The target is a DUF393 domain-containing protein from an unclassified Cenarchaeum, and the sequence used here may be only one domain of it. DUF marks a protein family catalogued before its function was known.

Target sequence: MQLPIMLYDDTCKMCHRFALVVDALSGSNLTIIGHYTPEGKRIRKQILDDTATDMFWVITKIGAYGGRAAIIPLIQSILTTKDGLGMKHDDAKCSNECNILLRSYSLVTHSRHIPFEVPRDSI

The binding site is built almost entirely from helices. One stretch runs from K13 to L25, a second from R68 to L79, and a third from I100 to T109, with N99 in the loop just before it. Most of the surface is greasy, with leucines, isoleucines and valines. K13, R17 and R68 add positive charge, while S104, Y105 and T109 offer polar groups.

The binder is a 64-residue minibinder that meets this site with two helices, called helix 1 and helix 2 below.

Starting design: NLKEIETFKKLHAGMMAVIIEESLEYIEKEKSGMKKKEKIEFFKEIMKQGGKLFEDTLETLLNQ

Predicted structure:
Amino acid sequence: MQLPIMLYDDTCKMCHRFALVVDALSGSNLTIIGHYTPEGKRIRKQILDDTATDMFWVITKIGAYGGRAAIIPLIQSILTTKDGLGMKHDDAKCSNECNILLRSYSLVTHSRHIPFEVPRDSI
Amino acid sequence: NLKEIETFKKLHAGMMAVIIEESLEYIEKEKSGMKKKEKIEFFKEIMKQGGKLFEDTLETLLNQ
């Protein structure tokens, strides 16, 4: 799977709408994957951890960036990405129970960074 | 970098619009008895955090 990749909470309506904004800005050229899809689960097991579902992530060649730390990598990925898979639709339309207050707060407060020792071209 | 700043402006505008719209929908839908003062404080905190994110990100982009 080609980098960069954005991961988001595909069970949360607000998070899904945020991913739709990103998809529009990137012209559907950025690979955007839901946390709870088969691909999202594999990425979390391989690169992140089981607790990583509380924020969105941008995975680049040099590391994984979550939450606030991902904003600049996200901007750069939107501008530079080519030939990504775009956004997989849309199970997030389910409007599953989503604590809007916690999600709104976490979107602006959570920050994580996992550097890679060796740059990766894919995952 | 002007392209990064322009992209950030659009991203930030979209992000804040989504947060505000979802928050208003949640408050209206719950009709939870959330008091006017509590609603105002919630939105003030969201706007404060959004503003700080915007300032920090813009400063970083300008220093590149």
């Amino acid at each position: 799977m080609q980098l960069p990749i954005m991961l988001y909470d595909d069970t949360c309506k607000m998070c899904h709408r945020f991913a739709l904004v990103v998809d529009a800005l990137s012209g559907s050229n950025l690979t955007i994957i839901g946390h709870y899809t088969p691909e999202g689960k594999r990425i979390r097991k391989q690169i992140l951890d089981d607790t990583a579902t509380d924020m969105f992530w941008v995975i680049t060649k040099i590391g994984a960036y979550g939450g606030r730390a991902a904003i600049i990598p996200l901007i750069q990925s939107i501008l530079t990405t080519k030939d990504g898979l775009g956004m997989k639709h849309d199970d997030a339309k389910c409007s599953n129970e989503c604590n809007i207050l916690l999600r709104s707060y976490s979107l602006v407060t959570h920050s994580r960074h996992i550097p890679f020792e060796v740059p990766r071209d894919s995952i | 970098n002007l392209k990064e700043i322009e992209t950030f402006k659009k991203l930030h505008a979209g992000m804040m619009a989504v947060i505000i719209e979802e928050s208003l929908e949640y408050i209206e839908k719950e009709k939870s008895g959330m008091k006017k003062k509590e609603k105002i404080e919630f939105f003030k905190e969201i706007m404060k955090q959004g503003g700080k994110l915007f300032e920090d990100t813009l400063e970083t982009l300008l220093n590149q």

Everything said here about structure and binding is computed; none of it has been measured. Each candidate is compared with the incumbent, the best design up to that point, which at first is the starting design.

### Candidate 1: D56L

Introduced into this binder, D56L is predicted to be a large setback for binding. The starting design stays the incumbent. D56 sits on helix 2, where its negative charge forms a salt bridge with the target's R68. Leucine has no charge to offer that arginine, which probably contributes to the loss. The model finds no dependable placement for the edited binder, so L56 has no contacts to read.

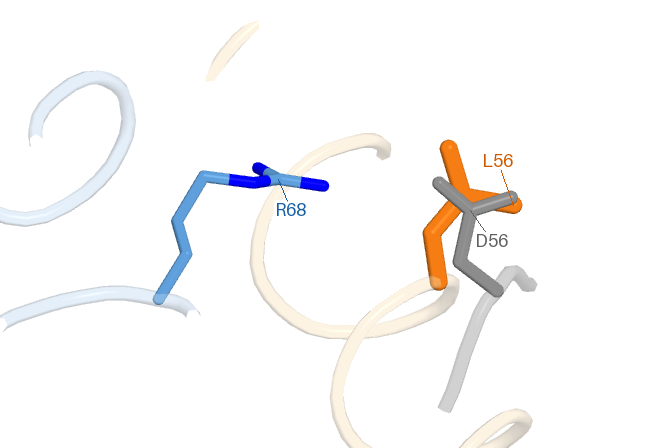
Close-up of D56L beside the target's R68, with the old side chain in gray, the new one in orange and the target residue in blue. Each close-up shows one of several predicted models, with close polar atoms joined by dashes; some don't hold up in repeat predictions, and the text doesn't count them.

### Candidate 2: L11Q

Binding affinity following L11Q turns out much lower, according to the prediction, and the incumbent is unchanged. L11 is on helix 1, nestled against the target's F18, L25 and L74. Glutamine is about as long but polar, and a polar group is likely a poor fit for such a greasy pocket. The model no longer settles on a trustworthy binding position.

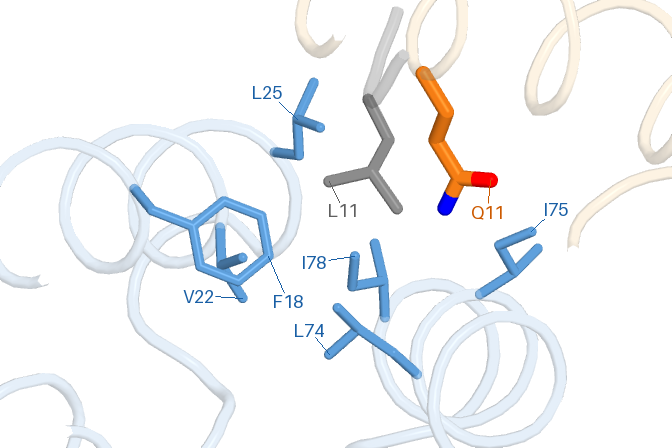
Close-up of L11Q among the target's F18, L25 and L74.

### Candidate 3: K3M/E21R

Re: K3M/E21R on this binder — it is predicted to bind the target far more loosely, so neither edit is kept. Both positions are on helix 1. K3 lies against the target's L79, and E21 forms a salt bridge with the target's R17. Arginine at 21 would set positive charge against positive charge, a plausible source of trouble. Still, the edits came together, and this result cannot divide the blame. The computed pose is unreliable.

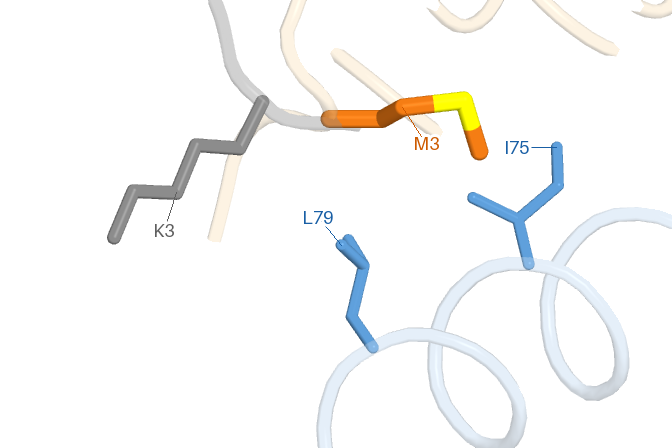
Close-up of K3M near the target's I75 and L79.

### Candidate 4: E21I

E21I leaves the design a far weaker binder, by prediction, and the incumbent stands. Here position 21 changes alone. E21 pairs with the target's R17 through a salt bridge, and isoleucine, being uncharged, cannot. Losing that attraction is the likeliest reason, though the binder's placement is too uncertain to show what I21 does instead.

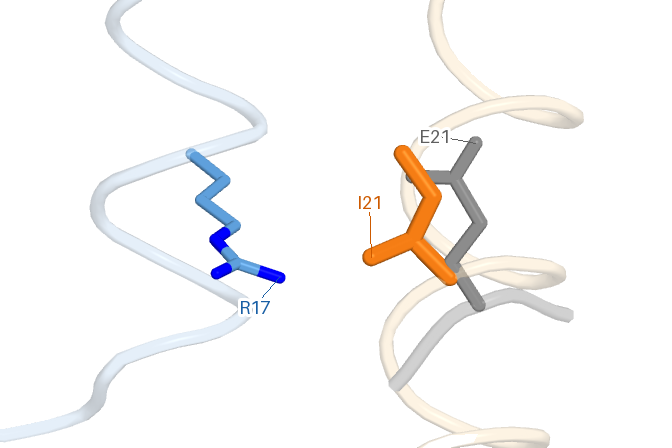
Close-up of E21I beside the target's R17.

### Candidate 5: V18W

The binder bearing V18W is expected to stick to the target much worse than the incumbent, which remains in place. V18, on helix 1, rests on the target's M14 and R17. In the model W18 still touches R17 but gives up M14 and leans on F18 and V21. More greasy surface doesn't help here; tryptophan's bulk is probably too much for the space valine fills.

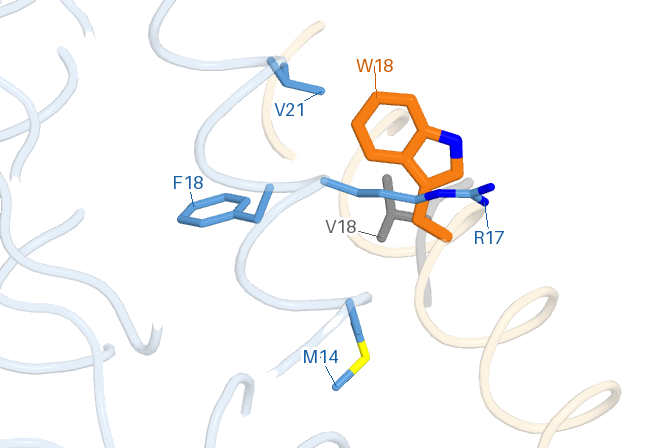
Close-up of V18W with the target's M14, R17, F18 and V21.

### Candidate 6: S23V

Introduced into this binder, S23V is a major setback for binding, as modelled, and is dropped. S23 is on helix 1 and only grazes the target's S104. Valine takes away a hydroxyl and puts a nonpolar group near a polar one, which may be unfavorable. So slight a starting contact doesn't explain so large a drop, and the edited binder has no reliable pose to consult.

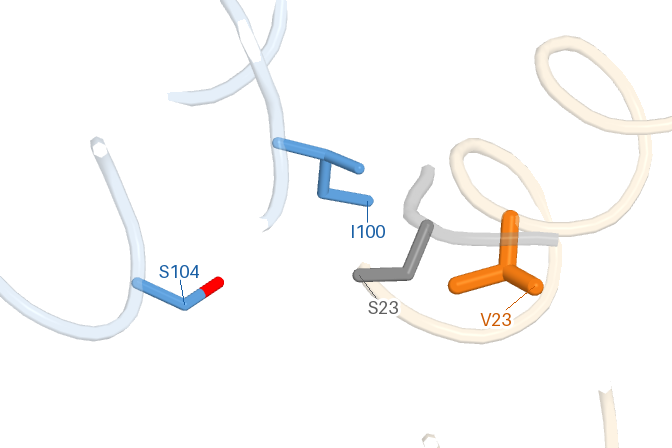
Close-up of S23V near the target's I100 and S104.

### Candidate 7: L11K/I19T

Binding affinity following L11K/I19T turns out much lower in the prediction, and the starting design is still the incumbent. On helix 1, L11 is buried against the target's F18, L25 and L74, while I19 touches the target's M14. Lysine brings a charge into greasy surroundings, and threonine is more polar than isoleucine. Either could hurt; the pair doesn't say which matters more. No convincing pose emerges.

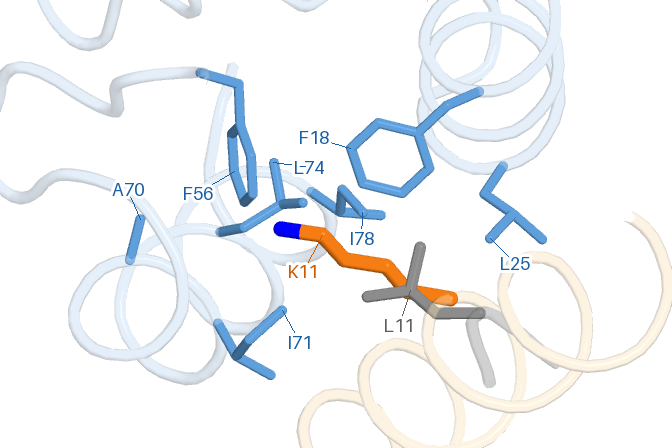
Close-up of L11K among the target's F18, L25, I71 and L74.

### Candidate 8: T7Y/L11Y

Re: T7Y/L11Y on this binder — the model expects it to bind the target far more loosely, and the incumbent holds. T7 normally touches the target's I75, I78 and L79, and L11 its F18, L25 and L74. With both tyrosines in, the binder docks differently. Y7 reaches I100, L101 and S104, with an H-bond to S104, and Y11 also meets S104. The two larger side chains probably don't fit the original arrangement, and the new H-bond doesn't make up for it.

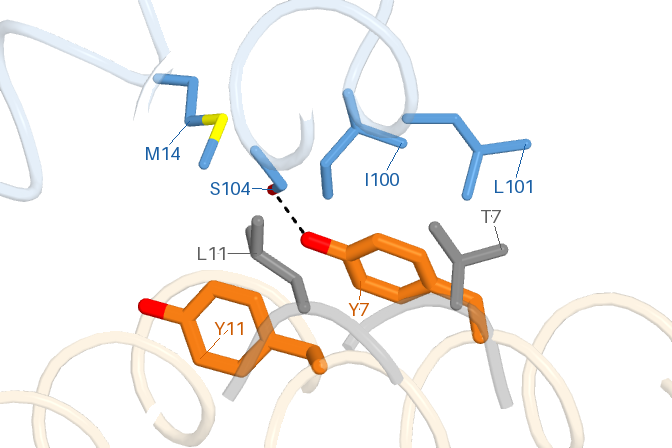
Close-up of T7Y/L11Y with the target's M14, I100, L101 and S104.

### Candidate 9: L61K

L61K leaves the design a much weaker binder, by computation, so L61 is retained. This residue is near the end of helix 2 and brushes the target's I72 and I75. Lysine's charge is likely unwelcome beside two isoleucines. The light contact alone would not suggest such a large effect, and the model gives no firm pose that might clarify it.

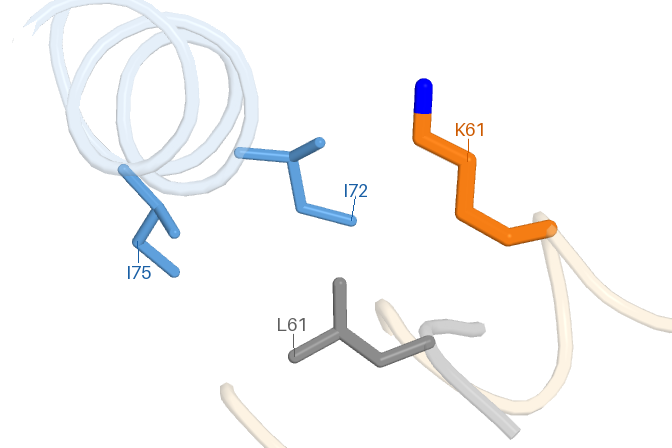
Close-up of L61K near the target's I72 and I75.

### Candidate 10: S23D

The binder bearing S23D is predicted to stick to the target better than the incumbent, and it becomes the new incumbent. Where S23 only skimmed the target's S104, D23 forms an H-bond with it and also touches L101. Nearby, I19 gains contact with S104, while E4 loses its H-bond to the target's Q76. Aspartate's longer, charged side chain probably suits the polar serine, and this would outweigh the loss at E4.

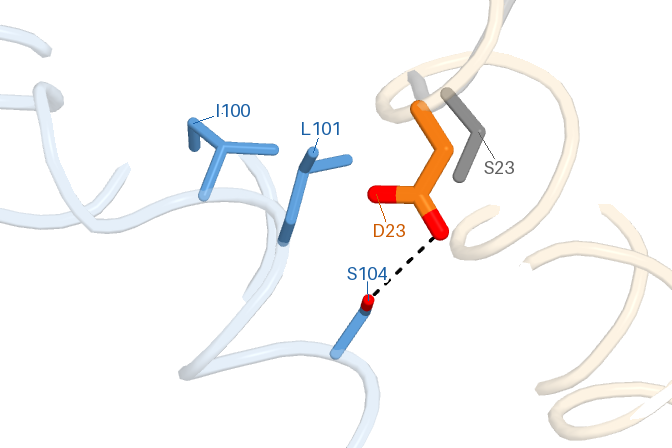
Close-up of S23D with the target's I100, L101 and S104.

### Candidate 11: L53H/T57V

Introduced into this binder, L53H/T57V is predicted to be a severe setback for binding; the S23D design remains the incumbent. Both residues are on helix 2. L53 lies on the target's R68, but H53 moves to Y105. T57 touches I72, while V57 touches I71. Contacts shift elsewhere too, with D23 trading L101 for I100. The old arrangement is disturbed, but the edits' separate shares are unknown.

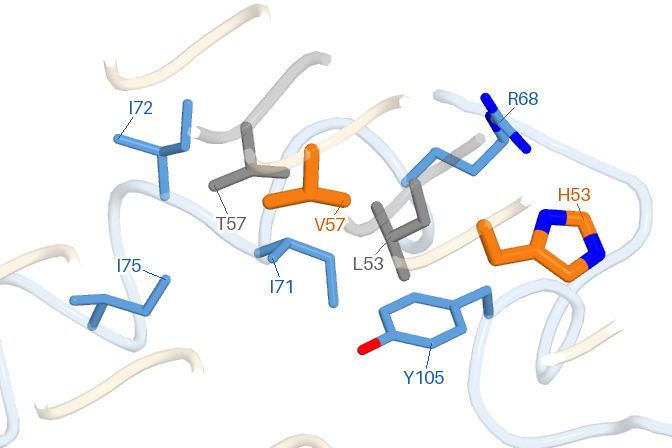
Close-up of L53H/T57V with the target's R68, I71, I72 and Y105.

### Candidate 12: E4M/E45H

Binding affinity following E4M/E45H turns out higher, as predicted, and this design takes over as the incumbent. On helix 1, E4 touches the target's I75 and L79; M4 keeps both and adds Q76. On helix 2, H45 stays against Y105, as E45 did. F42 gains L102 and Y105, though E25 loses its salt bridge with K13. Methionine's greasy side chain probably suits I75 and L79 better than a charged one, but the gain belongs to the pair.

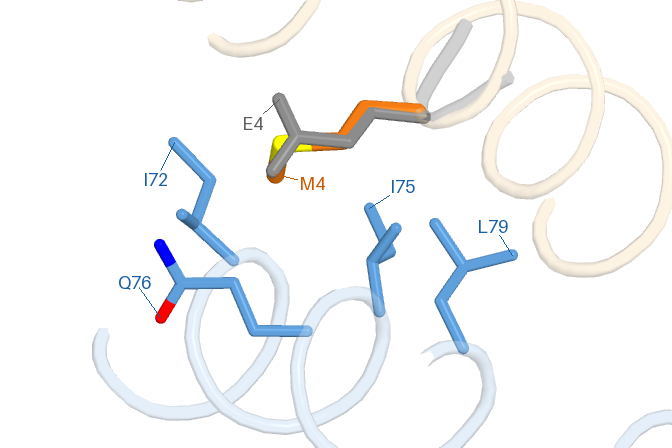
Close-up of E4M with the target's I72, I75, Q76 and L79.

### Candidate 13: F8Q/K39R

Re: F8Q/K39R on this binder — the prediction has it binding the target far more loosely, and the incumbent stays. F8, on helix 1, presses its ring on the target's I71 and I75. K39, on helix 2, touches L101. Replacing phenylalanine with polar glutamine looks the more disruptive edit, since K39R keeps its positive charge, but neither was tried alone. The model cannot place this binder with confidence.

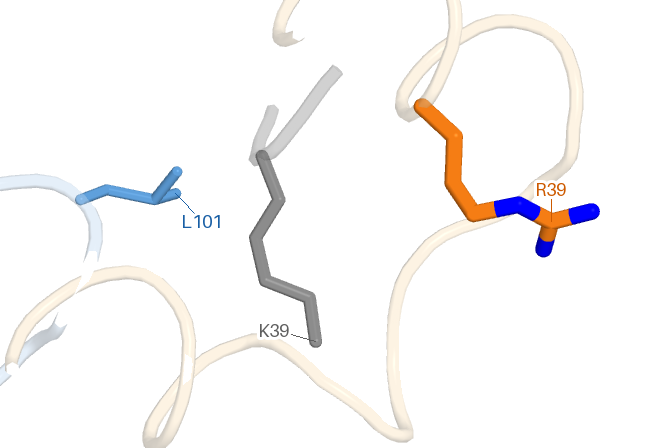
Close-up of K39R near the target's L101.

### Candidate 14: V18I/Y26F

V18I/Y26F leaves the design an equally good binder, by prediction, so the incumbent is kept. Both edits are on helix 1. I18 holds the same target residues as V18, M14 and R17. F26 stays on I100 and L101 but lets go of N99, and M15 loses L107. Both edits are small and preserve the greasy character, which may be why little changes.

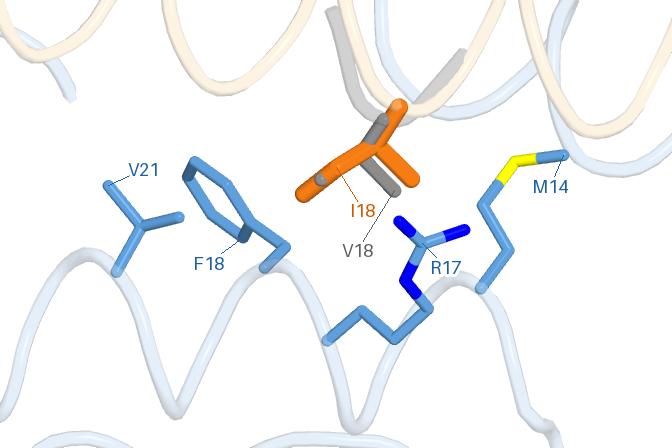
Close-up of V18I with the target's M14, R17, F18 and V21.

### Candidate 15: Q49E/G50A

The binder bearing Q49E/G50A is expected to stick to the target as well as the incumbent, and is not carried forward. On helix 2, position 49 touches the target's T109 before and after the edit, and position 50 grazes V108 either way. With contacts this similar, a level result is unsurprising.

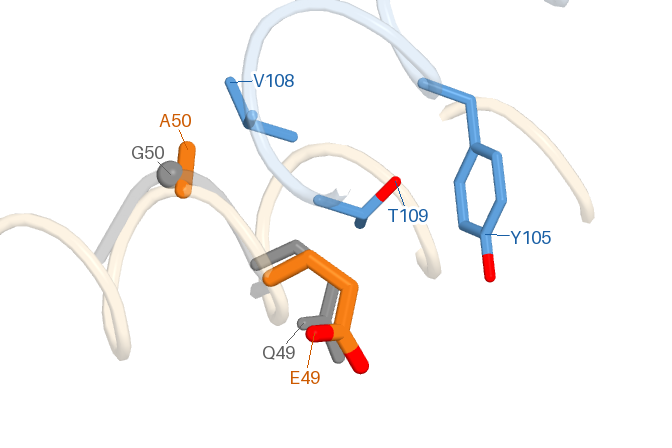
Close-up of Q49E/G50A with the target's Y105, V108 and T109.

### Candidate 16: E21A

Introduced into this binder, E21A is modelled as a large setback for binding, and E21 stays. Alanine ends the salt bridge with the target's R17 and makes no lasting contact of its own. The neighboring E22 leans further onto R17, yet that doesn't compensate. L53 also loses V108. Missing negative charge at position 21 is again the simplest reading.

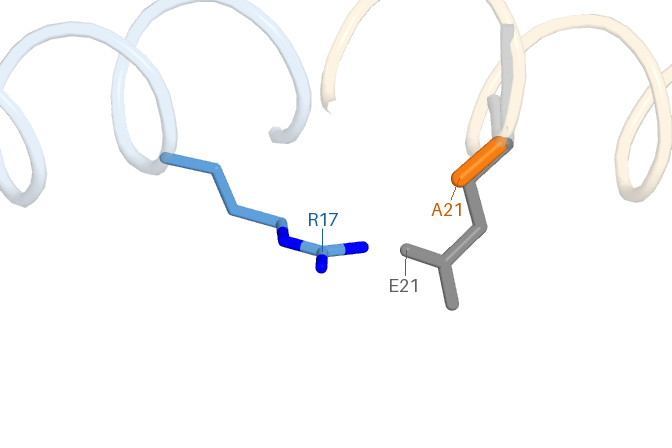
Close-up of E21A beside the target's R17.

### Candidate 17: I19K

Binding affinity following I19K turns out much lower, the prediction says, and the incumbent is unchanged. In this design I19, on helix 1, sits against the target's L107. Lysine would place a charge next to that leucine, probably a poor match. The binder's predicted position is too doubtful to trace where K19 goes.

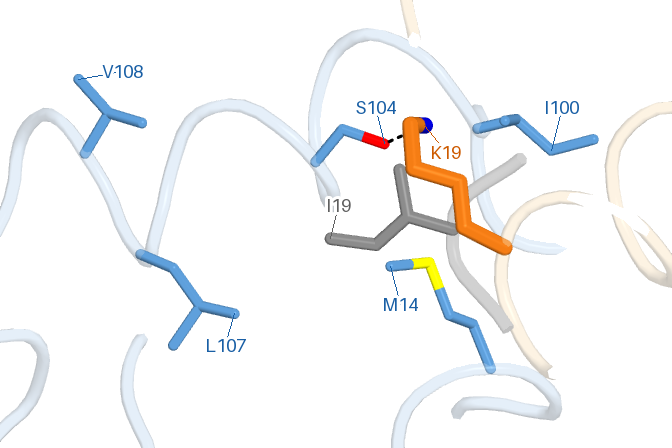
Close-up of I19K with the target's M14, S104, L107 and V108.

### Candidate 18: G14M/M15Y

Re: G14M/M15Y on this binder — it is predicted to bind the target far more loosely, and neither edit is kept. On helix 1, G14 just skims the target's V21, and M15 touches F18 and L107. Methionine is far bulkier than glycine, and tyrosine is bulkier and more rigid than methionine, so crowding is a fair guess. The pair can't be separated, and no solid pose supports a closer reading.

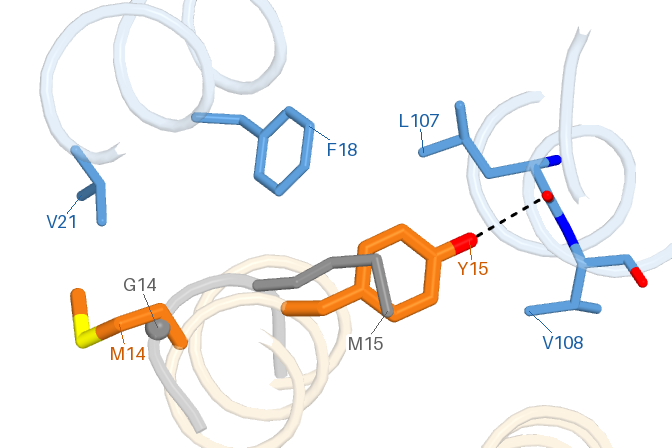
Close-up of G14M/M15Y with the target's F18, V21 and L107.

### The design that comes out on top

The best design overall is the starting binder with S23D, E4M and E45H. It is predicted to bind far better than the start.

Final design: NLKMIETFKKLHAGMMAVIIEEDLEYIEKEKSGMKKKEKIEFFKHIMKQGGKLFEDTLETLLNQ

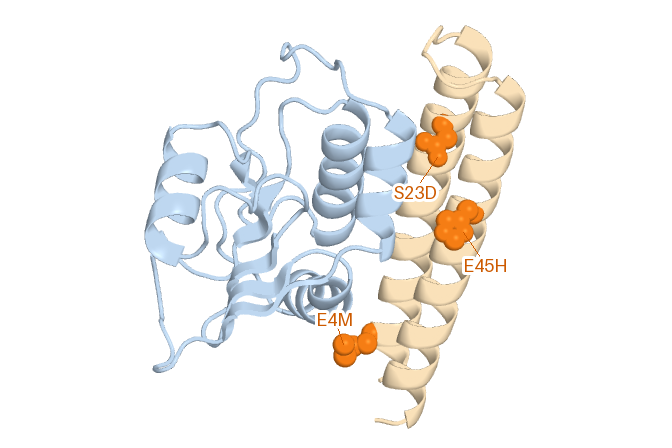
The whole final complex, with the target in pale blue, the binder in pale orange, and the side chains of E4M, S23D and E45H as orange spheres.

### What this target wants from a binder

The predictions favor a greasy face on helix 1, with negative charge at its basic neighbors. Position 11 should be nonpolar, to fit among the target's F18, L25, I71 and L74: glutamine alone fails there, and lysine and tyrosine fail within pairs. Position 19 also favors a greasy residue, since lysine alone does badly. Position 18 wants something modest in size: tryptophan is predicted to fail, while isoleucine is tolerated alongside Y26F.

Charge matters most clearly at position 21. Facing the target's R17, glutamate is favored over isoleucine or alanine, each tried alone. On helix 2, D56 plays a similar part opposite R68, though leucine is the only replacement tested. Position 23 favors aspartate, which H-bonds to S104, and disfavors valine.

Near I72 and I75, L61 is best left greasy rather than charged. Methionine at 4 and histidine at 45 are favored as a pair, without proof that each helps. F8, M15, L53 and T57 look worth keeping, but they were only changed alongside other residues. Q49E/G50A appears harmless, so that region seems more forgiving.

What to avoid, then, is polar or charged side chains in the greasy contacts, loss of the acids facing R17 and R68, and bulky replacements where helix 1 lies close to the target.